Mutating a nanobody against the core-binding domain of EUBREC_2677

The target is the core-binding domain of the tyrosine recombinase EUBREC_2677 from Agathobacter rectalis.

Target sequence: NNLQTHISSYLEYCLAQKRLDEKTIKAYRIDLIQFYNEISISDPCKIASYDLEKYIEKMHLKYKPKSVRRKIASIKAFFHYLE

Starting nanobody, numbered sequentially along the chain: QVQLQESGGGLVQAGGSLRLSCAASGGTSSIYNMAWFRQAPGKAREFAAGIFVRLGITDYEDSVKGRFTISRDNAKNTMYLQMNSLKPEDTAVYYCAAAVNLKSVTLAPLGDYDYWGKGTQVTVSS

A model of the two together, with the target as the first chain:
């Protein structure tokens, strides 16, 4: 729930403040929802570097390298927003 | 609990227009997605149009693109479906749906919606 709420707020920020286009917002949303569904930690403050490394390892098993790179970028930008 | 009430259905001639409304009440601040589904006689309930509520980003089933426009008035917690250039094939019961969880990457999966209205009949005559 906490992570879910923060993802929603971040995407609103991307639309309203960063003025990103809808295609970019939809891509970020896909990446962040997939991340949200895979990670079992609901409080973003409790997600450590180790948790992200393990997620990235899982993504490399499922997706092509360019897709993983995009997903990493989406996640990094999201956590930068939370800082 | 979210409650949804549709209105605006009716009988219209082919080529005509209708505007459907879906008024939401209850815990509406928890709604992430809303959509219109439709069910023609003898067919499954199918996605027609949807909106990521807080983003205002919309998506449409291919057969309605360019003819239907979904919008939302956040102050009134009301979603609208403007239906133009109506065809007999658009005849269906139209259902409003709302999701309170961030479950799906898209708007189309019927199973991702938690709350449903009772539906409103749209009949398009030739």
């Amino acid at each position: 729930n906490n992570l879910q709420t923060h993802i929603s707020s971040y995407l609103e920020y991307c639309l309203a403040q960063k003025r990103l286009d809808e295609k970019t917002i939809k891509a970020y949303r896909i990446d962040l929802i997939q991340f949200y569904n895979e990670i079992s930690i609901s409080d973003p403050c409790k997600i450590a570097s180790y948790d992200l490394e393990k997620y990235i390892e899982k993504m490399h098993l499922k997706y092509k390298p360019k897709s993983v790179r995009r997903k990493i970028a989406s996640i990094k930008a999201f956590f930068h927003y939370l800082e | 609990q979210v409650q949804l009430q549709e209105s605006g259905g009716g009988l219209v001639q082919a080529g005509g227009s209708l505007r459907l409304s879906c008024a939401a009440s209850g815990g509406t601040s928890s709604i992430y997605n809303m959509a219109w589904f439709r069910q023609a006689p003898g067919k499954a309930r199918e996605f027609a149009a949807g909106i990521f509520v807080r983003l205002g980003i919309t998506d449409y089933e291919d057969s309605v693109k360019g003819r239907f426009t979904i919008s939302r008035d956040n102050a009134k917690n009301t979603m609208y479906l403007q239906m133009n250039s109506l065809k007999p094939e658009d005849t269906a019961v139209y259902y409003c749906a709302a999701a309170v969880n961030l479950k799906s990457v898209t708007l189309a999966p019927l199973g991702d919606y938690d709350y449903w209205g009772k539906g409103t009949q749209v009949t398009v005559s030739s």

None of these binders has been made or tested, and all structures and binding effects are predictions.

The first variant combines L55I and I57Y in CDR2, and predicted binding is much weaker than for the starting design. Originally, the binder's Leu55 rests against target Leu11, Glu12 and Ile25, while Ile57 meets target Glu22, Ile25 and Lys26. The variant has no reliable pose. Branching nearer the backbone at 55 or a bulky ring at 57 may spoil the fit.

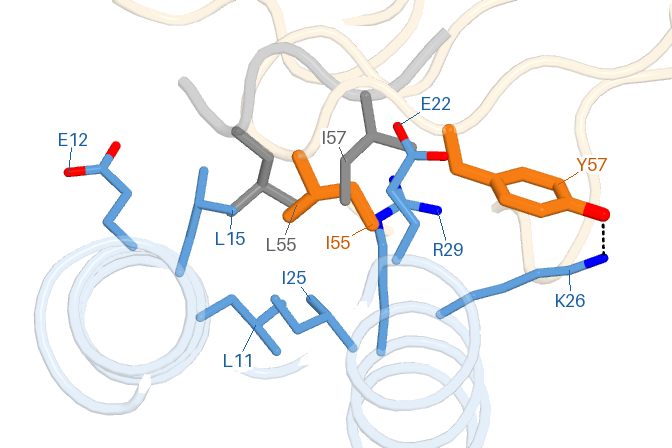
L55I and I57Y near target Leu11, Glu12, Glu22, Ile25 and Lys26, with old side chains gray, new ones orange and target residues blue. Only one of the repeated predictions is pictured each time, with dashes for its possible hydrogen bonds; only those that persist from model to model count as bonds in the text.

Y32K in CDR1 with L102M in CDR3 gives weaker predicted binding than the start. The binder's Tyr32 hydrogen-bonds to target Gln4 and touches Ser8, while Leu102 contacts target Gln4, Ile7 and Ile33 and bonds to Gln4 through its backbone. Both replacements are more flexible and may fill this space less well, but their placement is uncertain.

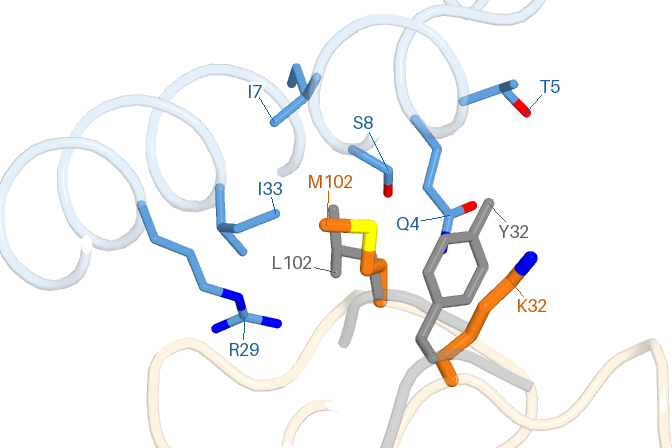
L102M and Y32K near target Gln4, Ile7, Ser8 and Ile33.

With N33D in CDR1 and F52Y in CDR2, predicted binding is stronger, and this becomes the best design so far. Asn33 only grazes target Arg29, whereas the negatively charged Asp33 forms a salt bridge with it. Tyr52 lies against that arginine as Phe52 does. The charge pair is a plausible explanation, although the tyrosine may contribute too.

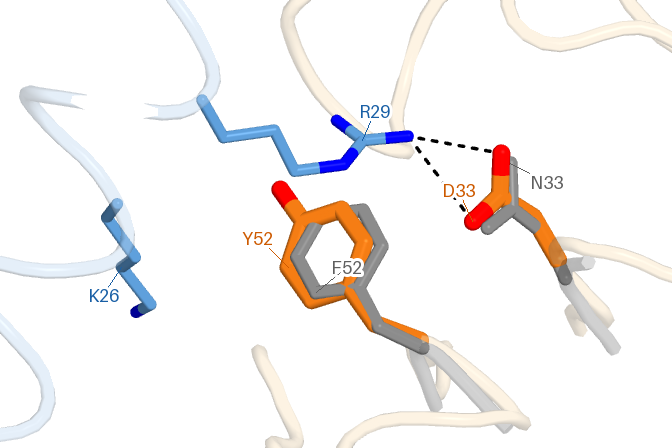
F52Y and N33D beside target Lys26 and Arg29.

Next come I57T and D59W in CDR2, and predicted binding is far weaker than for the best design so far. Threonine offers less nonpolar surface than Ile57 does to target Glu22 and Ile25, and tryptophan removes a negative charge near target Lys26. Either could matter, but the variant cannot be placed with confidence.

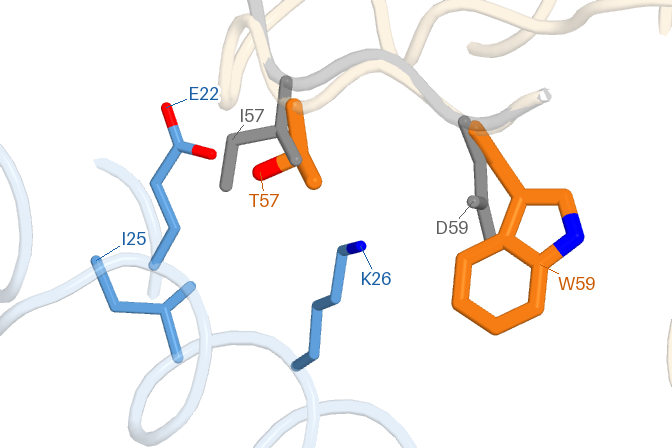
I57T and D59W laid onto the earlier pose, near target Glu22, Ile25 and Lys26.

Combining D33H, L55I, I57N and S104P also makes predicted binding much weaker. Histidine gives up the charge that pairs with target Arg29, the CDR2 mutations alter the surface facing target Leu11 and Ile25, and proline constrains a stretch of CDR3 whose backbone bonds to Arg29. No dependable pose emerges to tell these effects apart.

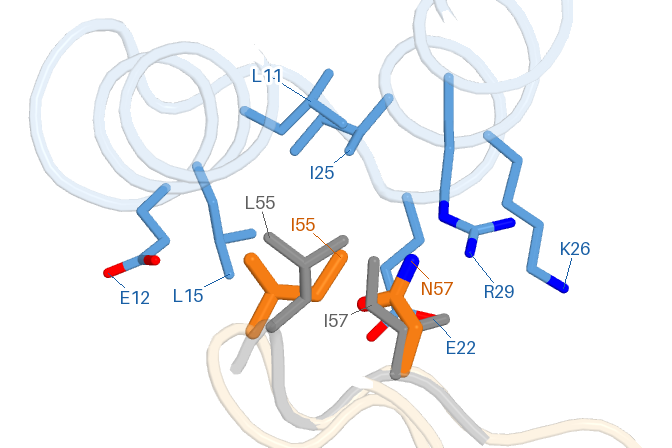
L55I and I57N laid onto the earlier pose, near target Leu11, Glu12, Glu22 and Ile25.

For I57L, K103Q, L110P and Y113W together, predicted binding is stronger, so all four are carried forward. Leu57 keeps the contacts with target Glu22 and Ile25 and adds Lys26, which also gains a hydrogen bond from the backbone of binder Thr58. The backbone bond at 103 moves from target Asn37 to Arg29. Positions 110 and 113 make no consistent contact before or after.

A closer fit around Lys26 may outweigh what is lost, namely the hydrogen bonds from binder Tyr32 to target Gln4 and from the backbones of binder Ser104 and Val105 to Arg29.

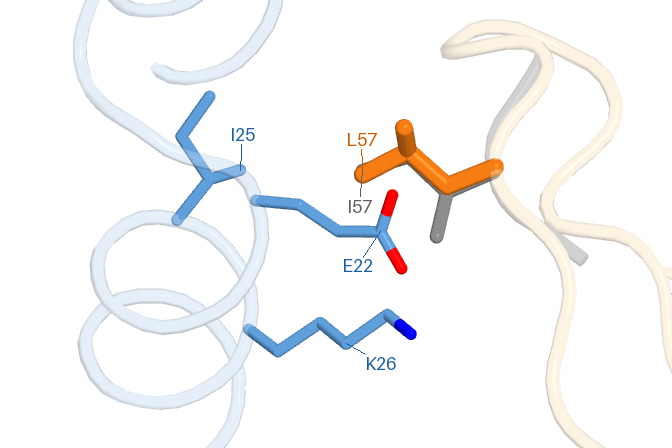
I57L beside target Glu22, Ile25 and Lys26.

D59F plus L102T leaves predicted binding much weaker. In the best design so far, Asp59 forms a salt bridge with target Lys26, which phenylalanine cannot do. Threonine is also smaller and more polar than Leu102, probably a poor match for target Ile7 and Ile33, though the new pose is unresolved.

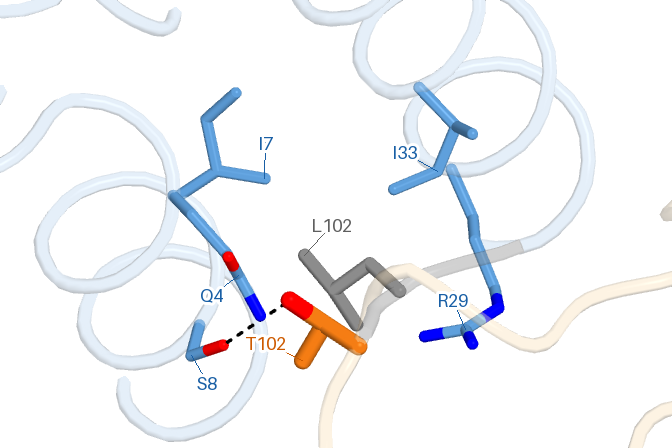
L102T near target Gln4, Ile7 and Ile33.

When Y32F accompanies D59V, predicted binding is weaker. Phe32 preserves the ring's contacts with target Gln4 and Ser8, but Val59 loses the salt bridge and hardly reaches target Lys26. That suggests the missing charge costs more than the missing hydroxyl.

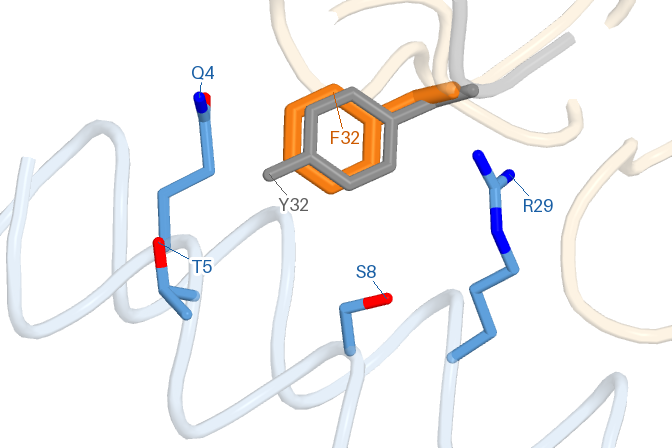
Y32F beside target Gln4, Thr5 and Ser8.

V105P and P109K in CDR3 yield stronger predicted binding, and both join the best design so far. Val105 only brushes target Arg29, while Pro105 bonds to it through the backbone and nestles against target Ile30, Ile33 and Gln34. Position 109 has no lasting contact either way.

Nearby, binder Ser104 regains its backbone bond to Arg29, Gln103 switches from Arg29 to target Asn37, and Thr106 reaches Ile30. In CDR2, Leu55 loses touch with target Leu15. Proline's rigid ring may hold CDR3 in a shape that suits this helix, although an indirect effect of P109K remains possible.

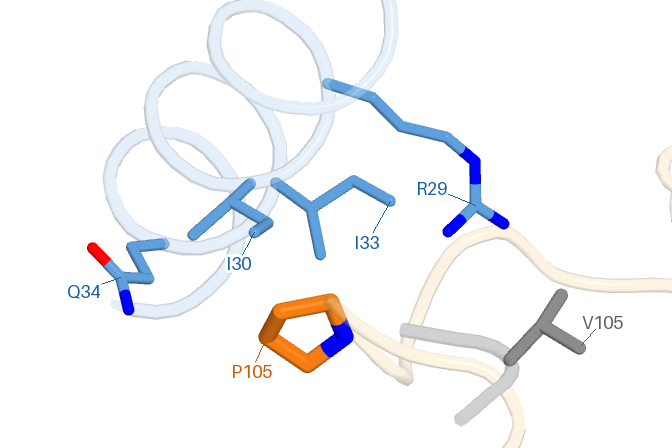
V105P near target Arg29, Ile30, Ile33 and Gln34, with the old binder laid onto the new pose.

Predicted binding is far weaker after L57V and L102F. Val57 still meets target Glu22 and Lys26. Phe102 keeps the leucine's contacts with target Gln4 and Ile33 and adds Ile7, Ser8 and Tyr36. The contacts do not explain the decline, and they show that touching more residues need not mean a better fit.

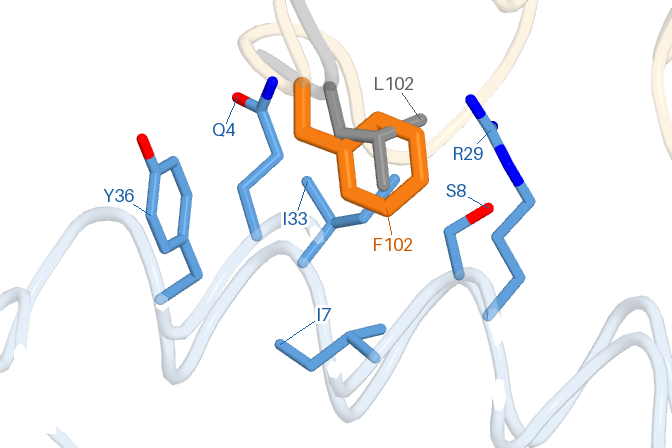
L102F among target Gln4, Ile7, Ser8, Ile33 and Tyr36.

R54L in CDR2 together with P105F produces much weaker predicted binding. Leu54 settles against target Glu12, which Arg54 only skims, but Phe105 keeps none of the proline's contacts. Binder Tyr52, Leu57 and Asp59 also let go of target Lys26. New backbone bonds from binder Val100 to target Gln4 and Gln103 to target Arg29 apparently cannot compensate.

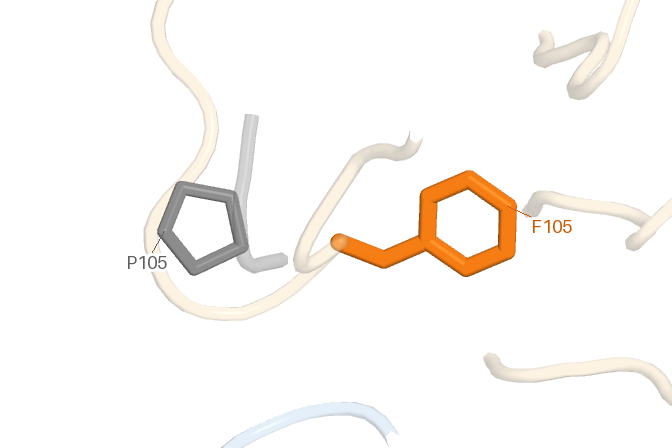
P105F with the old binder laid onto the new pose and no target residue close enough to draw.

The variant with Y32G, Y52A, L55I and L57S has much weaker predicted binding and no trustworthy pose. It removes the rings facing target Gln4, Ser8, Lys26 and Arg29, reshapes the side chain against target Leu11, and shrinks the one against target Glu22. So much lost surface could well undo the interface.

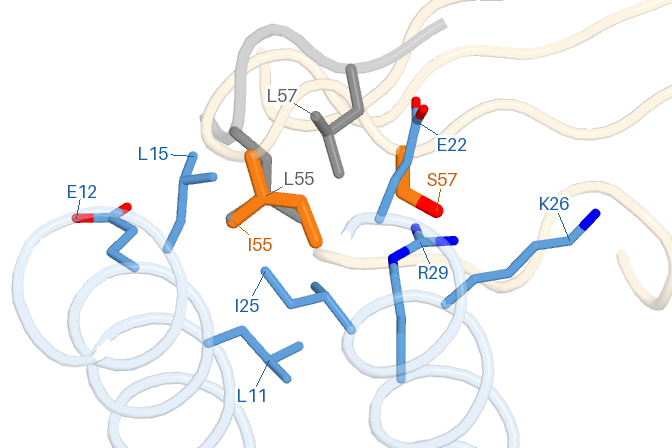
L55I and L57S near target Leu11, Glu12, Glu22 and Lys26.

Changing CDR1 with Y32L and D33K makes predicted binding far weaker. Leucine cannot supply the side-chain hydrogen bond to target Gln4 that Tyr32 makes in the best design so far. Lysine puts a positive charge where Asp33 pairs with target Arg29. Repulsion is a reasonable guess, though the pose is too uncertain to confirm it.

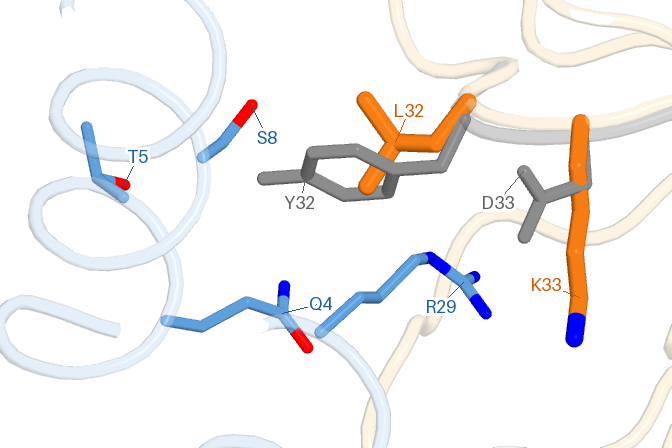
Y32L and D33K laid onto the earlier pose, near target Gln4, Ser8 and Arg29.

With L102V and S104A, predicted binding is again much weaker. Both original residues hydrogen-bond through the backbone, to target Gln4 and Arg29 respectively, so those bonds could in principle survive. The shorter valine may fail to reach target Ile33, or the loop may shift, but no convincing pose is available to check.

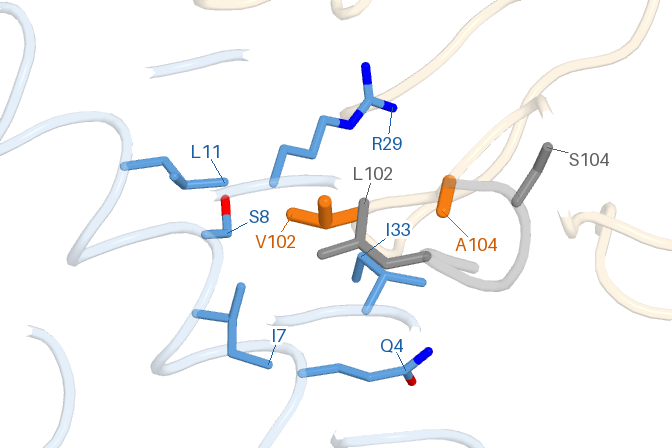
L102V and S104A near target Gln4, Ile7, Arg29 and Ile33.

Y52F paired with L102I results in far weaker predicted binding. Phe52 still lies against target Lys26 and Arg29, and Ile102 retains the leucine's contacts with target Gln4 and Ile33. The visible loss is the salt bridge from binder Asp59 to Lys26, which hints that small changes can disturb contacts elsewhere.

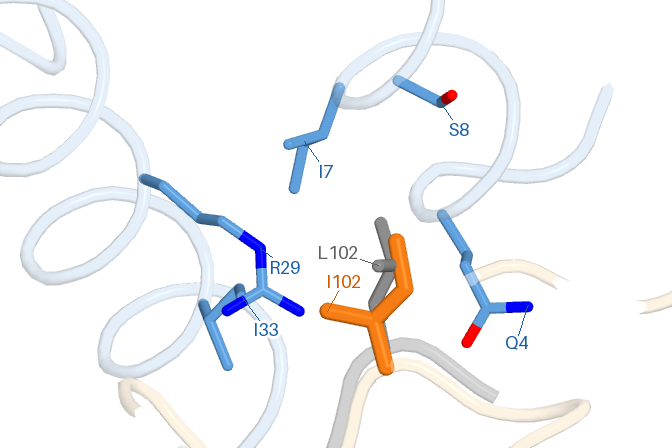
L102I beside target Gln4, Ile7 and Ile33.

Introducing Y52E and D59E gives much weaker predicted binding. Glu59 keeps the salt bridge to target Lys26, but Glu52, lacking the ring, touches only target Arg29. Binder residues 103 to 105 lose their backbone bonds to target Asn37 and Arg29. Binder Tyr32, Arg54 and Val100 gain polar contacts with target Thr5, Glu12 and Gln4 respectively, seemingly too little in exchange.

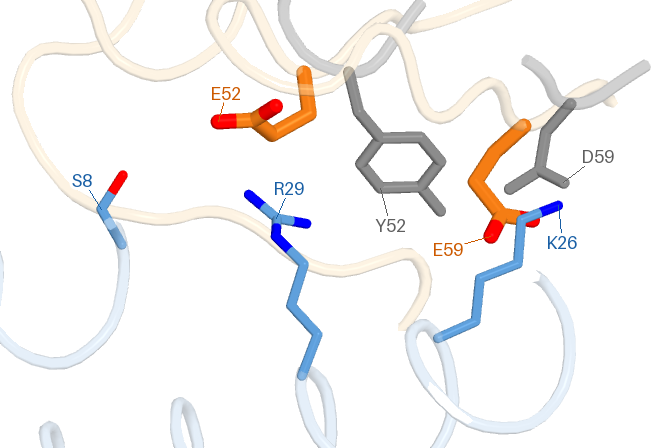
Y52E and D59E near target Lys26 and Arg29.

D33N, L57I and P105V restore starting residues, A99G is added in CDR3, and predicted binding is far weaker. Asn33 loses the salt bridge to target Arg29, and Ile57 trades target Lys26 for Ile25. Val105 keeps the backbone bond and target Ile30 but loses Ile33 and Gln34. Binder Tyr52 also leaves Lys26, and Thr106 leaves Ile30. Position 99 makes no regular contact, though glycine could loosen the loop.

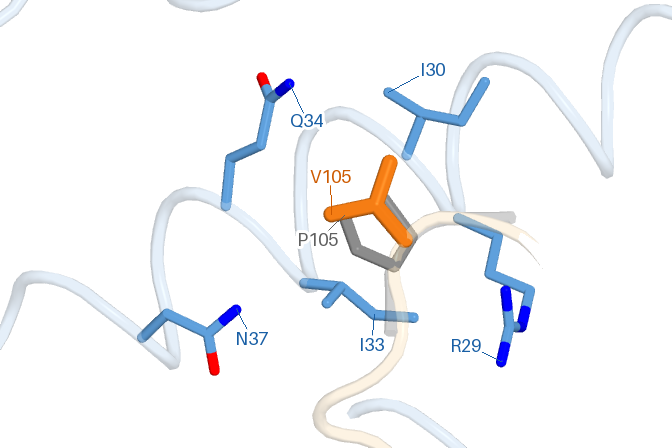
P105V near target Arg29, Ile30, Ile33 and Gln34.

For D59L with P105R, predicted binding is much weaker. The nanobody adopts a different pose, with Leu59 against target Pro44 and Cys45, and Arg105 against target Ala48. Losing the charge partner for target Lys26 and placing a long positive side chain near target Arg29 may both disfavor the original site.

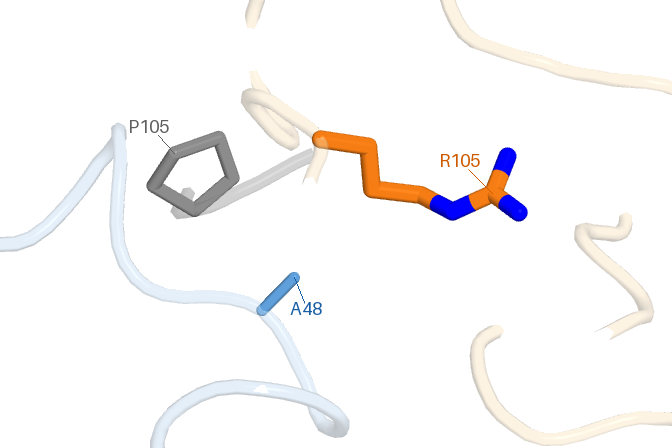
P105R near target Ala48, with the old binder laid onto the new pose.

The best design overall carries N33D, F52Y, I57L, K103Q, V105P, P109K, L110P and Y113W. Its predicted binding is much stronger than that of the start, with moderate confidence in the modelled interface.

Final sequence: QVQLQESGGGLVQAGGSLRLSCAASGGTSSIYDMAWFRQAPGKAREFAAGIYVRLGLTDYEDSVKGRFTISRDNAKNTMYLQMNSLKPEDTAVYYCAAAVNLQSPTLAKPGDWDYWGKGTQVTVSS

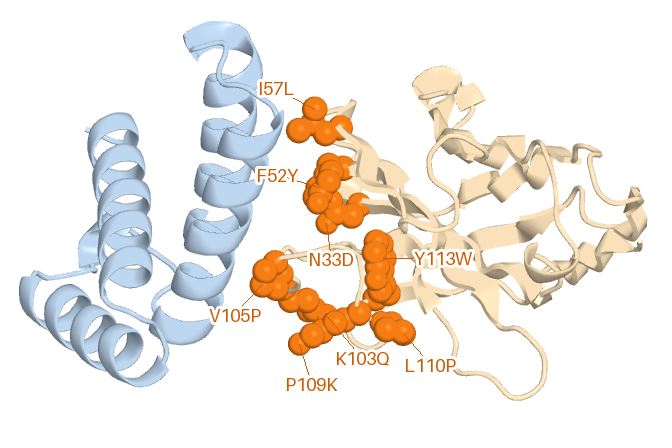
The final complex, with the target pale blue, the binder pale orange and side chains that differ from the start as orange spheres.

The predictions favor a binder that meets the target's positive residues with both charge and shape. Asp33 pairs with target Arg29, Asp59 pairs with target Lys26, and the ring of Tyr52 lies against both. Leucines at binder positions 55, 57 and 102 cover target Leu11 and Glu12, Glu22 and Lys26, and Gln4 and Ile33 respectively, while Tyr32 supplies a ring and hydrogen bond at Gln4. The binder's backbone carries further hydrogen bonds, from Thr58 to Lys26 and from CDR3 to target Gln4, Arg29 and Asn37, with the compact Pro105 seated against target Ile30 and Ile33.

The predictions argue against removing either aspartate, putting positive charge near Arg29, stripping the rings from 32 or 52, adding bulk at 105, or swapping the leucines for even similar side chains. Every variant changes several residues at once, so these preferences are inferred from combinations.